Interviewer: The binder covers a largely helical surface of a DUF5678 domain-containing protein from Candidatus Bathyarchaeota, where hydrophobic side chains lie among acidic ones.

The target is: MYVIITLHRESEIMDDSQILEILKRVEKDSRWLSENYEEIQSKYEGKIIAIKDSQIICEGNTMDEVLNKLEKKGENISFLLIESIPPKDVSFIL

The starting 64-residue minibinder is: MSSKEKARRARLLIKLFKNYVAYVRWRLRKDGGKMSEKEKEDLIANLIRMGERIEKRKKKLIEQ

Here is the predicted structure of the unmutated complex.
């Protein structure tokens, strides 16, 4: 239940090399998202998605929903790439 | 490293911090009533520390 709390307490002193490592992982996932954006937006428009190792590991309508799902999966929530996917088209010609 | 790449990395750092803020808010909503004042203070202190480190890394990135 409190794995996230324990992990954060142990990693509360994050140094520059740890931030760099996280940035490298997030950069790779961000690039993967860009390269596949049309397909991903098609499936997940209006959703929030969590990405790990260039895979979408869960999605939800709100950040809270995604965080709840990540906790239930036992994932280390810290520093995953979490993105809000915009709707494709909300134009109303009316 | 190009100016565009530096800007992209800086935006990713900001996004990481925003996600960490959302995590802290979620924790306080979910567990806040069960947390001691010390635990809540530690969570907030850790958030502030994380923000300082992300800002420091962002400055290093821009100055390279």
């Amino acid at each position: 239940m409190y794995v996230i709390i324990t992990l954060h307490r142990e990693s509360e002193i994050m140094d520059d090399s740890q931030i760099l490592e996280i940035l490298k992982r997030v950069e790779k996932d961000s690039r993967w998202l860009s390269e596949n954006y049309e397909e991903i937006q098609s499936k997940y428009e209006g959703k929030i998605i969590a990405i790990k190792d260039s895979q979408i590991i869960c999605e939800g309508n709100t950040m809270d929903e995604v965080l709840n799902k990540l906790e239930k999966k036992g994932e280390n929530i810290s520093f995953l790439l979490i993105e809000s996917i915009p709707p494709k088209d909300v134009s109303f010609i009316l | 490293m190009s100016s565009k790449e530096k800007a992209r990395r800086a935006r990713l750092l900001i996004k990481l911090f925003k996600n960490y803020v959302a995590y802290v808010r979620w924790r306080l909503r979910k567990d806040g009533g069960k947390m001691s004042e010390k635990e809540k203070e530690d969570l907030i202190a850790n958030l502030i520390r994380m923000g300082e480190r992300i800002e420091k890394r962002k400055k290093k990135l821009i100055e390279q």

Designer: Both binder helices meet that surface. The structures are computed rather than measured, so every effect on binding is a prediction. Each candidate makes substitutions in the template, the best binder so far.

Interviewer: R53, in helix 2, touches target M14 and I19 and hydrogen-bonds to M14's backbone. What affinity change is expected for R53L?

Designer: An increase, so it becomes the template. Leucine rests against target D15 and I19, and nonpolar packing apparently outweighs the lost hydrogen bond.

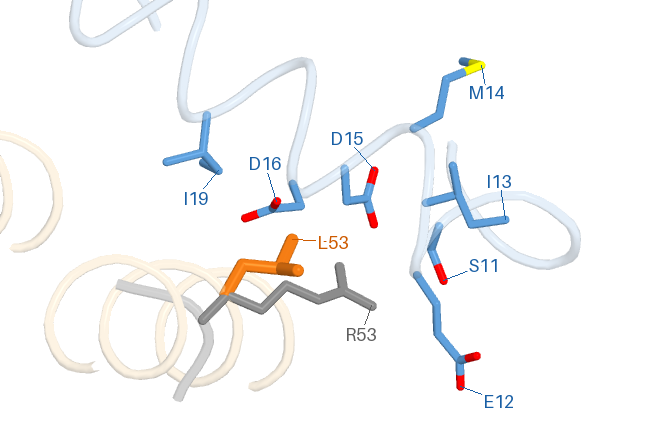
R53L near target M14, D15 and I19, with the old side chain gray, the new one orange and target residues blue. The close-ups each come from a single predicted structure, whose polar contacts are dashed; the description keeps to bonds found in a majority of the models.

Interviewer: E39, in helix 2, has no steady contact. Which way should E39Y shift affinity?

Designer: Downward; affinity likely drops, so E39 stays. Tyrosine reaches target H8 and I4, bonding to I4's backbone, but the binder shifts and its L12 leaves target L23, probably a poor trade.

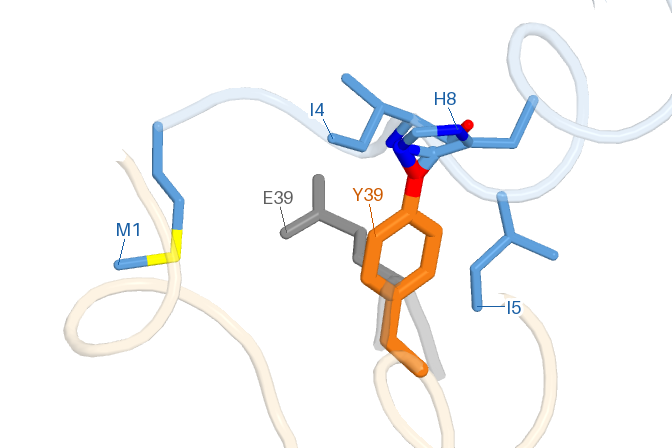
E39Y near target I4 and H8.

Interviewer: In helix 1, Y20 touches target S78, while K4, E5 and I14 lack steady partners. Is K4A, E5Y, I14D, Y20S stronger or weaker than the template?

Designer: Stronger in the prediction, and all four carry forward. S20 hydrogen-bonds to target S78, Y5 grazes target E27, and binder R8 no longer sits near target R31. The new bond or reduced repulsion could help.

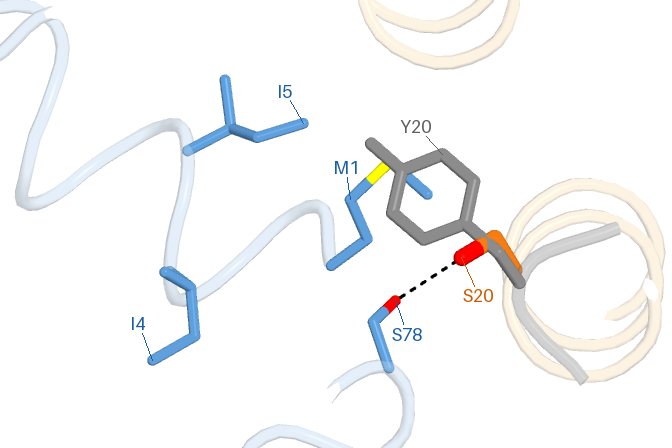
Y20S near target I4, I5 and S78.

Interviewer: L12 lies against target L23, V26 and E27, K30 pairs with target E71, and M50 touches target M14 and I19. What change is expected from L12K, K30M, M50L?

Designer: A large decrease, so the template stands. The binder cannot be placed reliably, leaving no contacts to interpret. A charge at the hydrophobic site of L12 is one suspect.

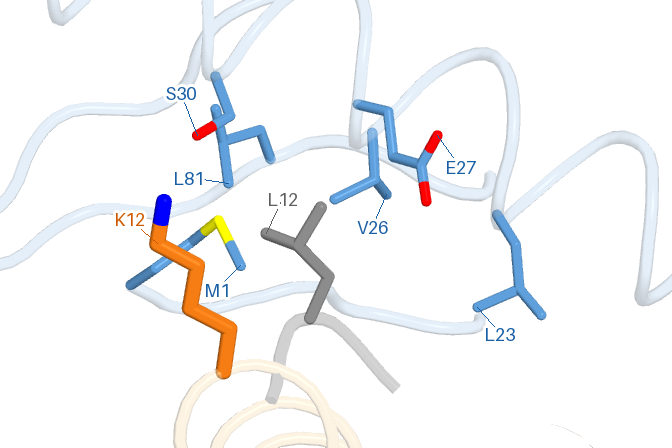
L12K with target L23, V26 and E27.

Interviewer: Y5 grazes target E27, while R9 salt-bridges it and touches target L23. S20 bonds to target S78, and Y23 meets target I77 and V3's backbone. Which way should Y5H, R9F, S20A, Y23R move affinity?

Designer: Sharply downward, by prediction, so none is kept. In a shifted pose, H5 and A20 lack partners, F9 touches target E27, and R23 meets target I77 and S78. Losing several polar bonds together may explain it.

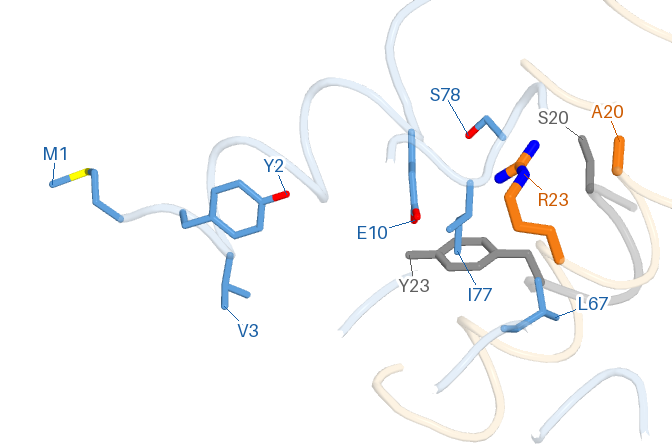
Y23R and S20A near target V3, I77 and S78.

Interviewer: L12 covers target L23, V26 and E27, and L43 has no steady contact. Is L12R, L43K stronger or weaker?

Designer: Much weaker as modelled, and it is dropped. R12 hydrogen-bonds to target S30 and S34, and K43 pairs with target E12. But the binder moves, pulling its R9 and L13 off target L23. The polar gains seemingly cannot replace that hydrophobic packing.

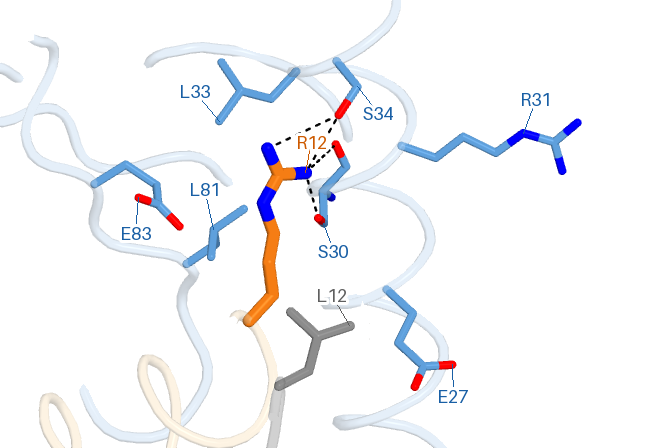
L12R near target E27, S30 and S34.

Interviewer: K30 and K60 salt-bridge target E71 and D16 respectively, while L47 lacks a target partner. What is the expected change for K30A, L47P, K60S?

Designer: A large decrease, with no dependable binding arrangement, so the template holds. Proline lacks the backbone hydrogen a helix needs and may disrupt helix 2, though the lost charges could contribute.

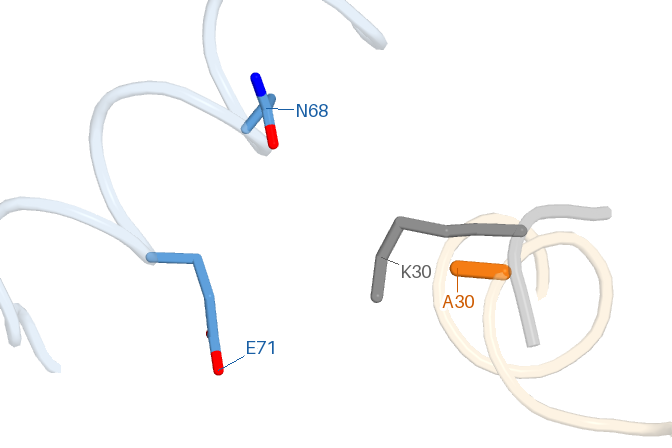
K30A with target N68 and E71.

Interviewer: L12 covers target L23, V26 and E27, Y23 meets target V3 and I77, R29 pairs with target D64, and R27 is free. Where should L12I, Y23L, R27N, R29Y send affinity?

Designer: Far downward in the prediction, and nothing is retained. The binder's placement is too uncertain to show which of these helix 1 substitutions matters.

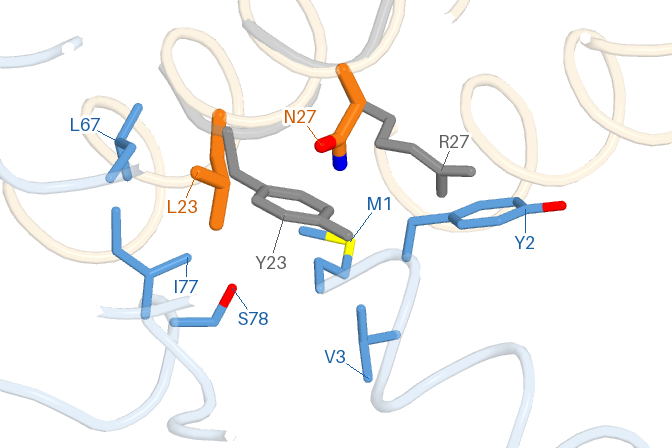
Y23L and R27N, overlaid on the template's pose, near target V3, L67 and I77.

Interviewer: M50 touches target M14 and I19, whereas R8 and N46 have no steady partners. Is R8H, N46G, M50F stronger or weaker?

Designer: Predicted stronger, making it the template. F50 keeps both contacts and adds target S78, binder H8 brushes target S30, and G46 stays free. The larger ring may fill the hydrophobic patch better, although binder W26 loses its hydrogen bond to target N68.

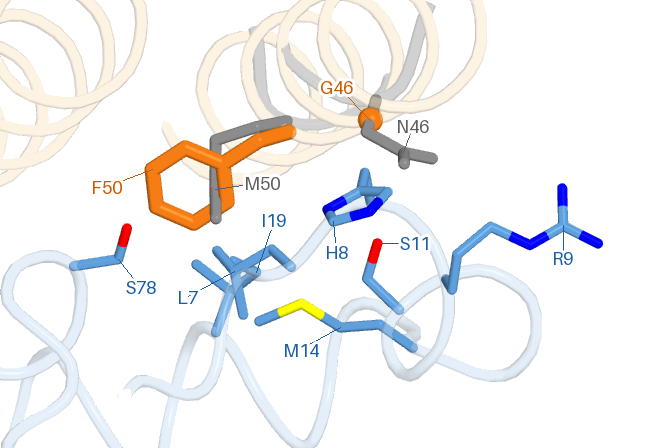
M50F and N46G near target M14, I19 and S78.

Interviewer: Y5 now bonds to target E27, L16 touches target I22, K30 pairs with target E71, and D42 is free. What change is expected from Y5E, L16I, K30G, D42Y?

Designer: None to speak of, so the template stays. E5 and G30 lose contact, I16 adds target V26, and Y42 skims target I5. Binder Y23 and R27 take up target E71, perhaps compensating for the lysine.

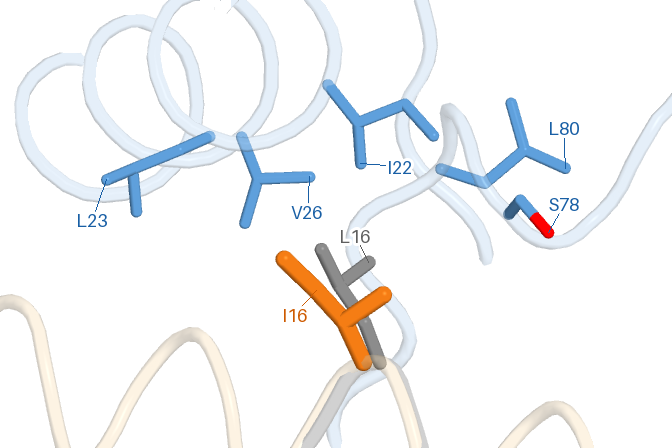
L16I near target I22 and V26.

Interviewer: In helix 2, L43 is free, R49 bonds to target M14's backbone, and F50 covers target M14, I19 and S78. R57 pairs with target D16 and touches I19 and L20. Which way should L43E, R49E, F50G, R57E shift affinity?

Designer: Downward; it likely drops steeply, and the candidate is discarded. The pose changes, E43, E49 and G50 make only glancing contacts, and E57 sits near target D16. Charge repulsion and the missing ring are both plausible causes.

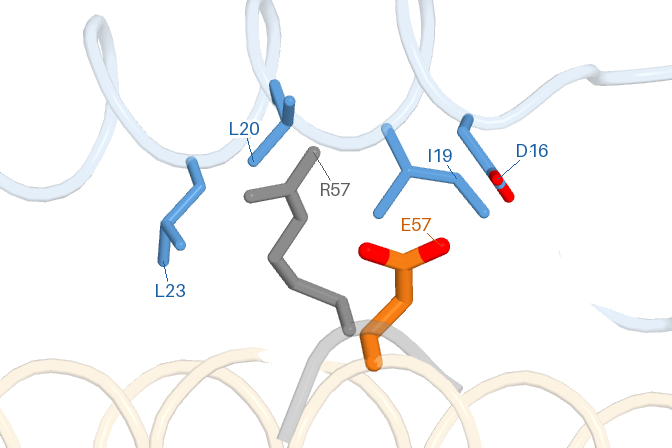
R57E near target D16, I19 and L20.

Interviewer: Y23 touches target I4 and I77, F50 covers target M14, I19 and S78, and K38 and D42 are free. Is Y23A, K38R, D42W, F50I stronger or weaker?

Designer: Weaker as computed, so it is set aside. A23 scarcely reaches the target, I50 meets target L7 instead, and R38 stays free. W42 gains target H8, apparently too little to offset the two lost rings.

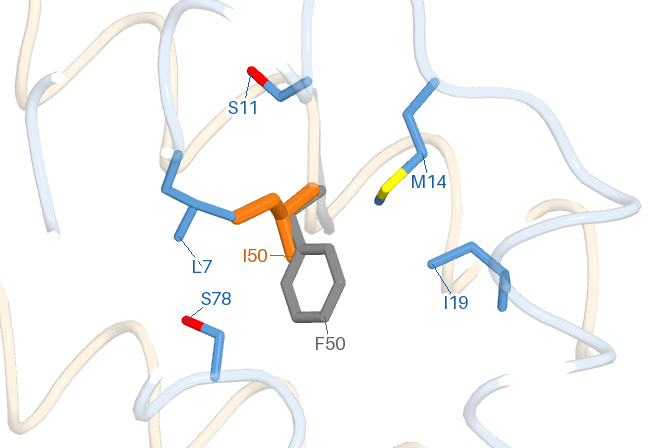
F50I near target L7, M14 and I19.

Interviewer: R29 and R57 salt-bridge target D64 and D16 respectively, and F50 occupies that same patch. What is the expected change for R29H, F50D, R57M?

Designer: A large decrease, and the template remains. Both bridges vanish and the binder shifts, with D50 hydrogen-bonding to target T6 and the backbone of L7 and H8. Aspartate probably suits the hydrophobic patch poorly, but its effect is not isolated.

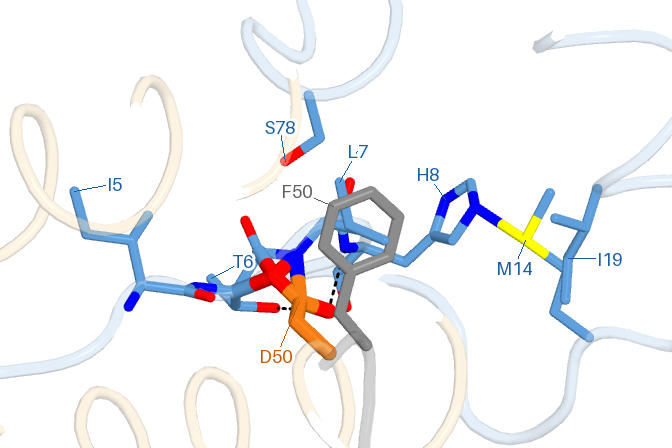
F50D near target T6, L7, H8 and M14.

Interviewer: W26, in helix 1, lies across target D64, L67, N68 and E71, while S3 and G46 lack partners. Which way should S3E, W26Y, G46D move affinity?

Designer: Neither way; affinity is likely unchanged, and they are not adopted. Y26 retains most of the packing and hydrogen-bonds to target N68 and E71, suggesting either ring serves. E3 is free, and D46 brushes target I5 and L7.

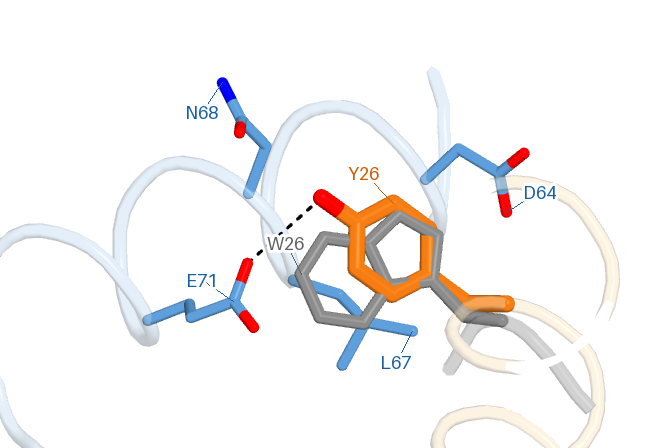
W26Y near target D64, L67, N68 and E71.

Interviewer: K18 has no steady contact, and R49 bonds to target M14's backbone. Is K18A, R49H stronger or weaker?

Designer: Neither; it is predicted on par with the template, which stays. Histidine makes the same bond, so that contact seems not to require arginine.

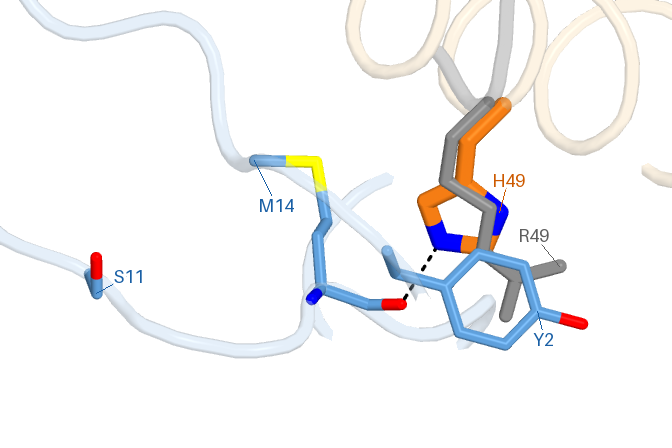
R49H near target S11 and M14.

Interviewer: Y5 bonds to target E27, R27 is free, and R57 meets target D16, I19 and L20. What change is expected from Y5K, R27W, R57L?

Designer: A decrease, so none carries forward. K5 only grazes target E27, and W27 touches target E71. L57 preserves the packing but loses the salt bridge. The lost polar bonds may be responsible, even though binder K56 picks up target D16.

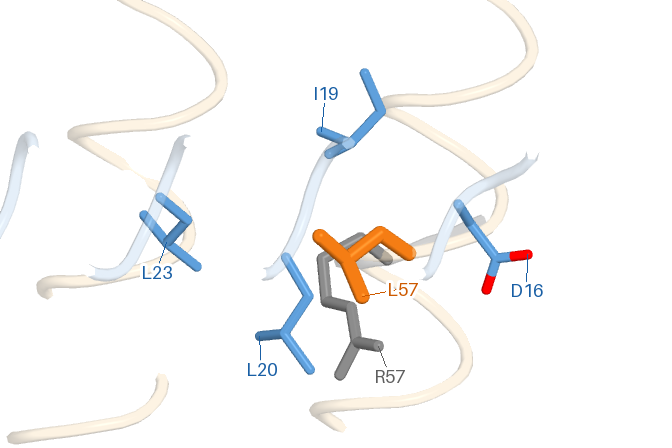
R57L near target D16, I19 and L20.

Interviewer: In helix 1, R9 touches target L23 and salt-bridges E27, and L16 touches target I22. Which way should R9L, L16Q shift affinity?

Designer: Upward; affinity likely rises, and this becomes the template. L9 keeps both neighbours without the bridge. Q16 touches target V26 and hydrogen-bonds to the backbone of target S78 and L80, while binder S20 and N19 lose their bonds to those residues. Glutamine may satisfy that backbone better, and new packing by binder F50 and I54 could also help.

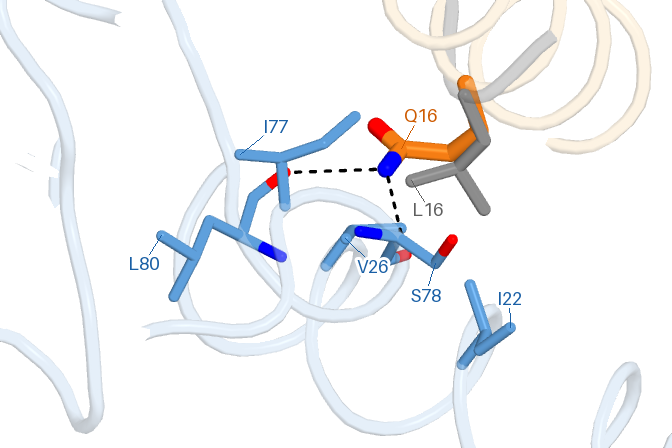
L16Q near target V26, S78 and L80.

Interviewer: L12 covers target L23, V26, E27 and S30, and K60 pairs with target D16. Is L12N, K60P stronger or weaker?

Designer: Far weaker by prediction, so neither is kept. N12 hardly reaches target E27, P60 has no partner, and binder L9 leaves target L23. Lost hydrophobic cover, the missing bridge and a helix disturbed by proline could all contribute.

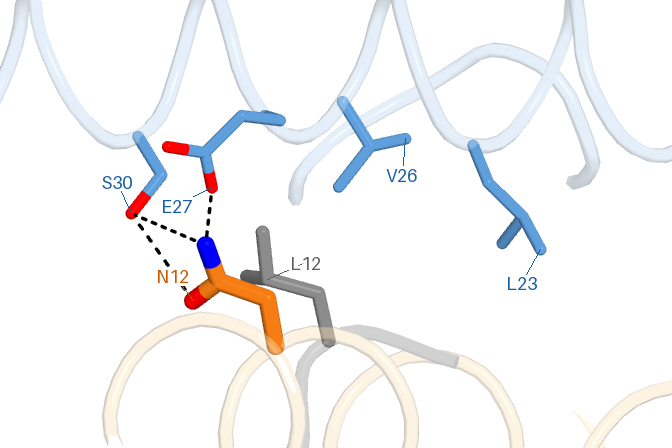
L12N near target L23, V26, E27 and S30.

Interviewer: Which design is best overall?

Designer: The one carrying K4A, E5Y, R8H, R9L, I14D, L16Q, Y20S, N46G, M50F and R53L. It is predicted to bind far better than the start, with a confidently modelled interface.

Its sequence is: MSSAYKAHLARLLDKQFKNSVAYVRWRLRKDGGKMSEKEKEDLIAGLIRFGELIEKRKKKLIEQ

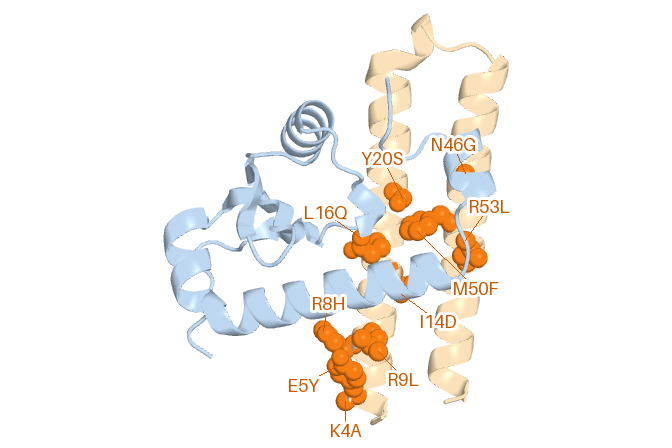
The final complex, with the target pale blue, the binder pale orange and side chains that differ from the start as orange spheres.

Interviewer: What does this target want from a binder?

Designer: The predictions favor a hydrophobic centre, with binder L9, L12 and L13 over target L23, and F50 and L53 over target M14 and I19. Beside it, they favor glutamine at binder position 16 for backbone hydrogen bonds, and aromatic rings at 23 and 26. Positive side chains meet the acidic edges: binder R57 and K60 at target D16, R29 at target D64, and K15 at target E83. The K30 bridge looks replaceable.

They disfavor polar or charged replacements for L12, losing the F50 ring or the R57 charge, prolines in helix 2, and new contacts that pull the binder out of position. Most substitutions come in groups, so these individual preferences remain inferences.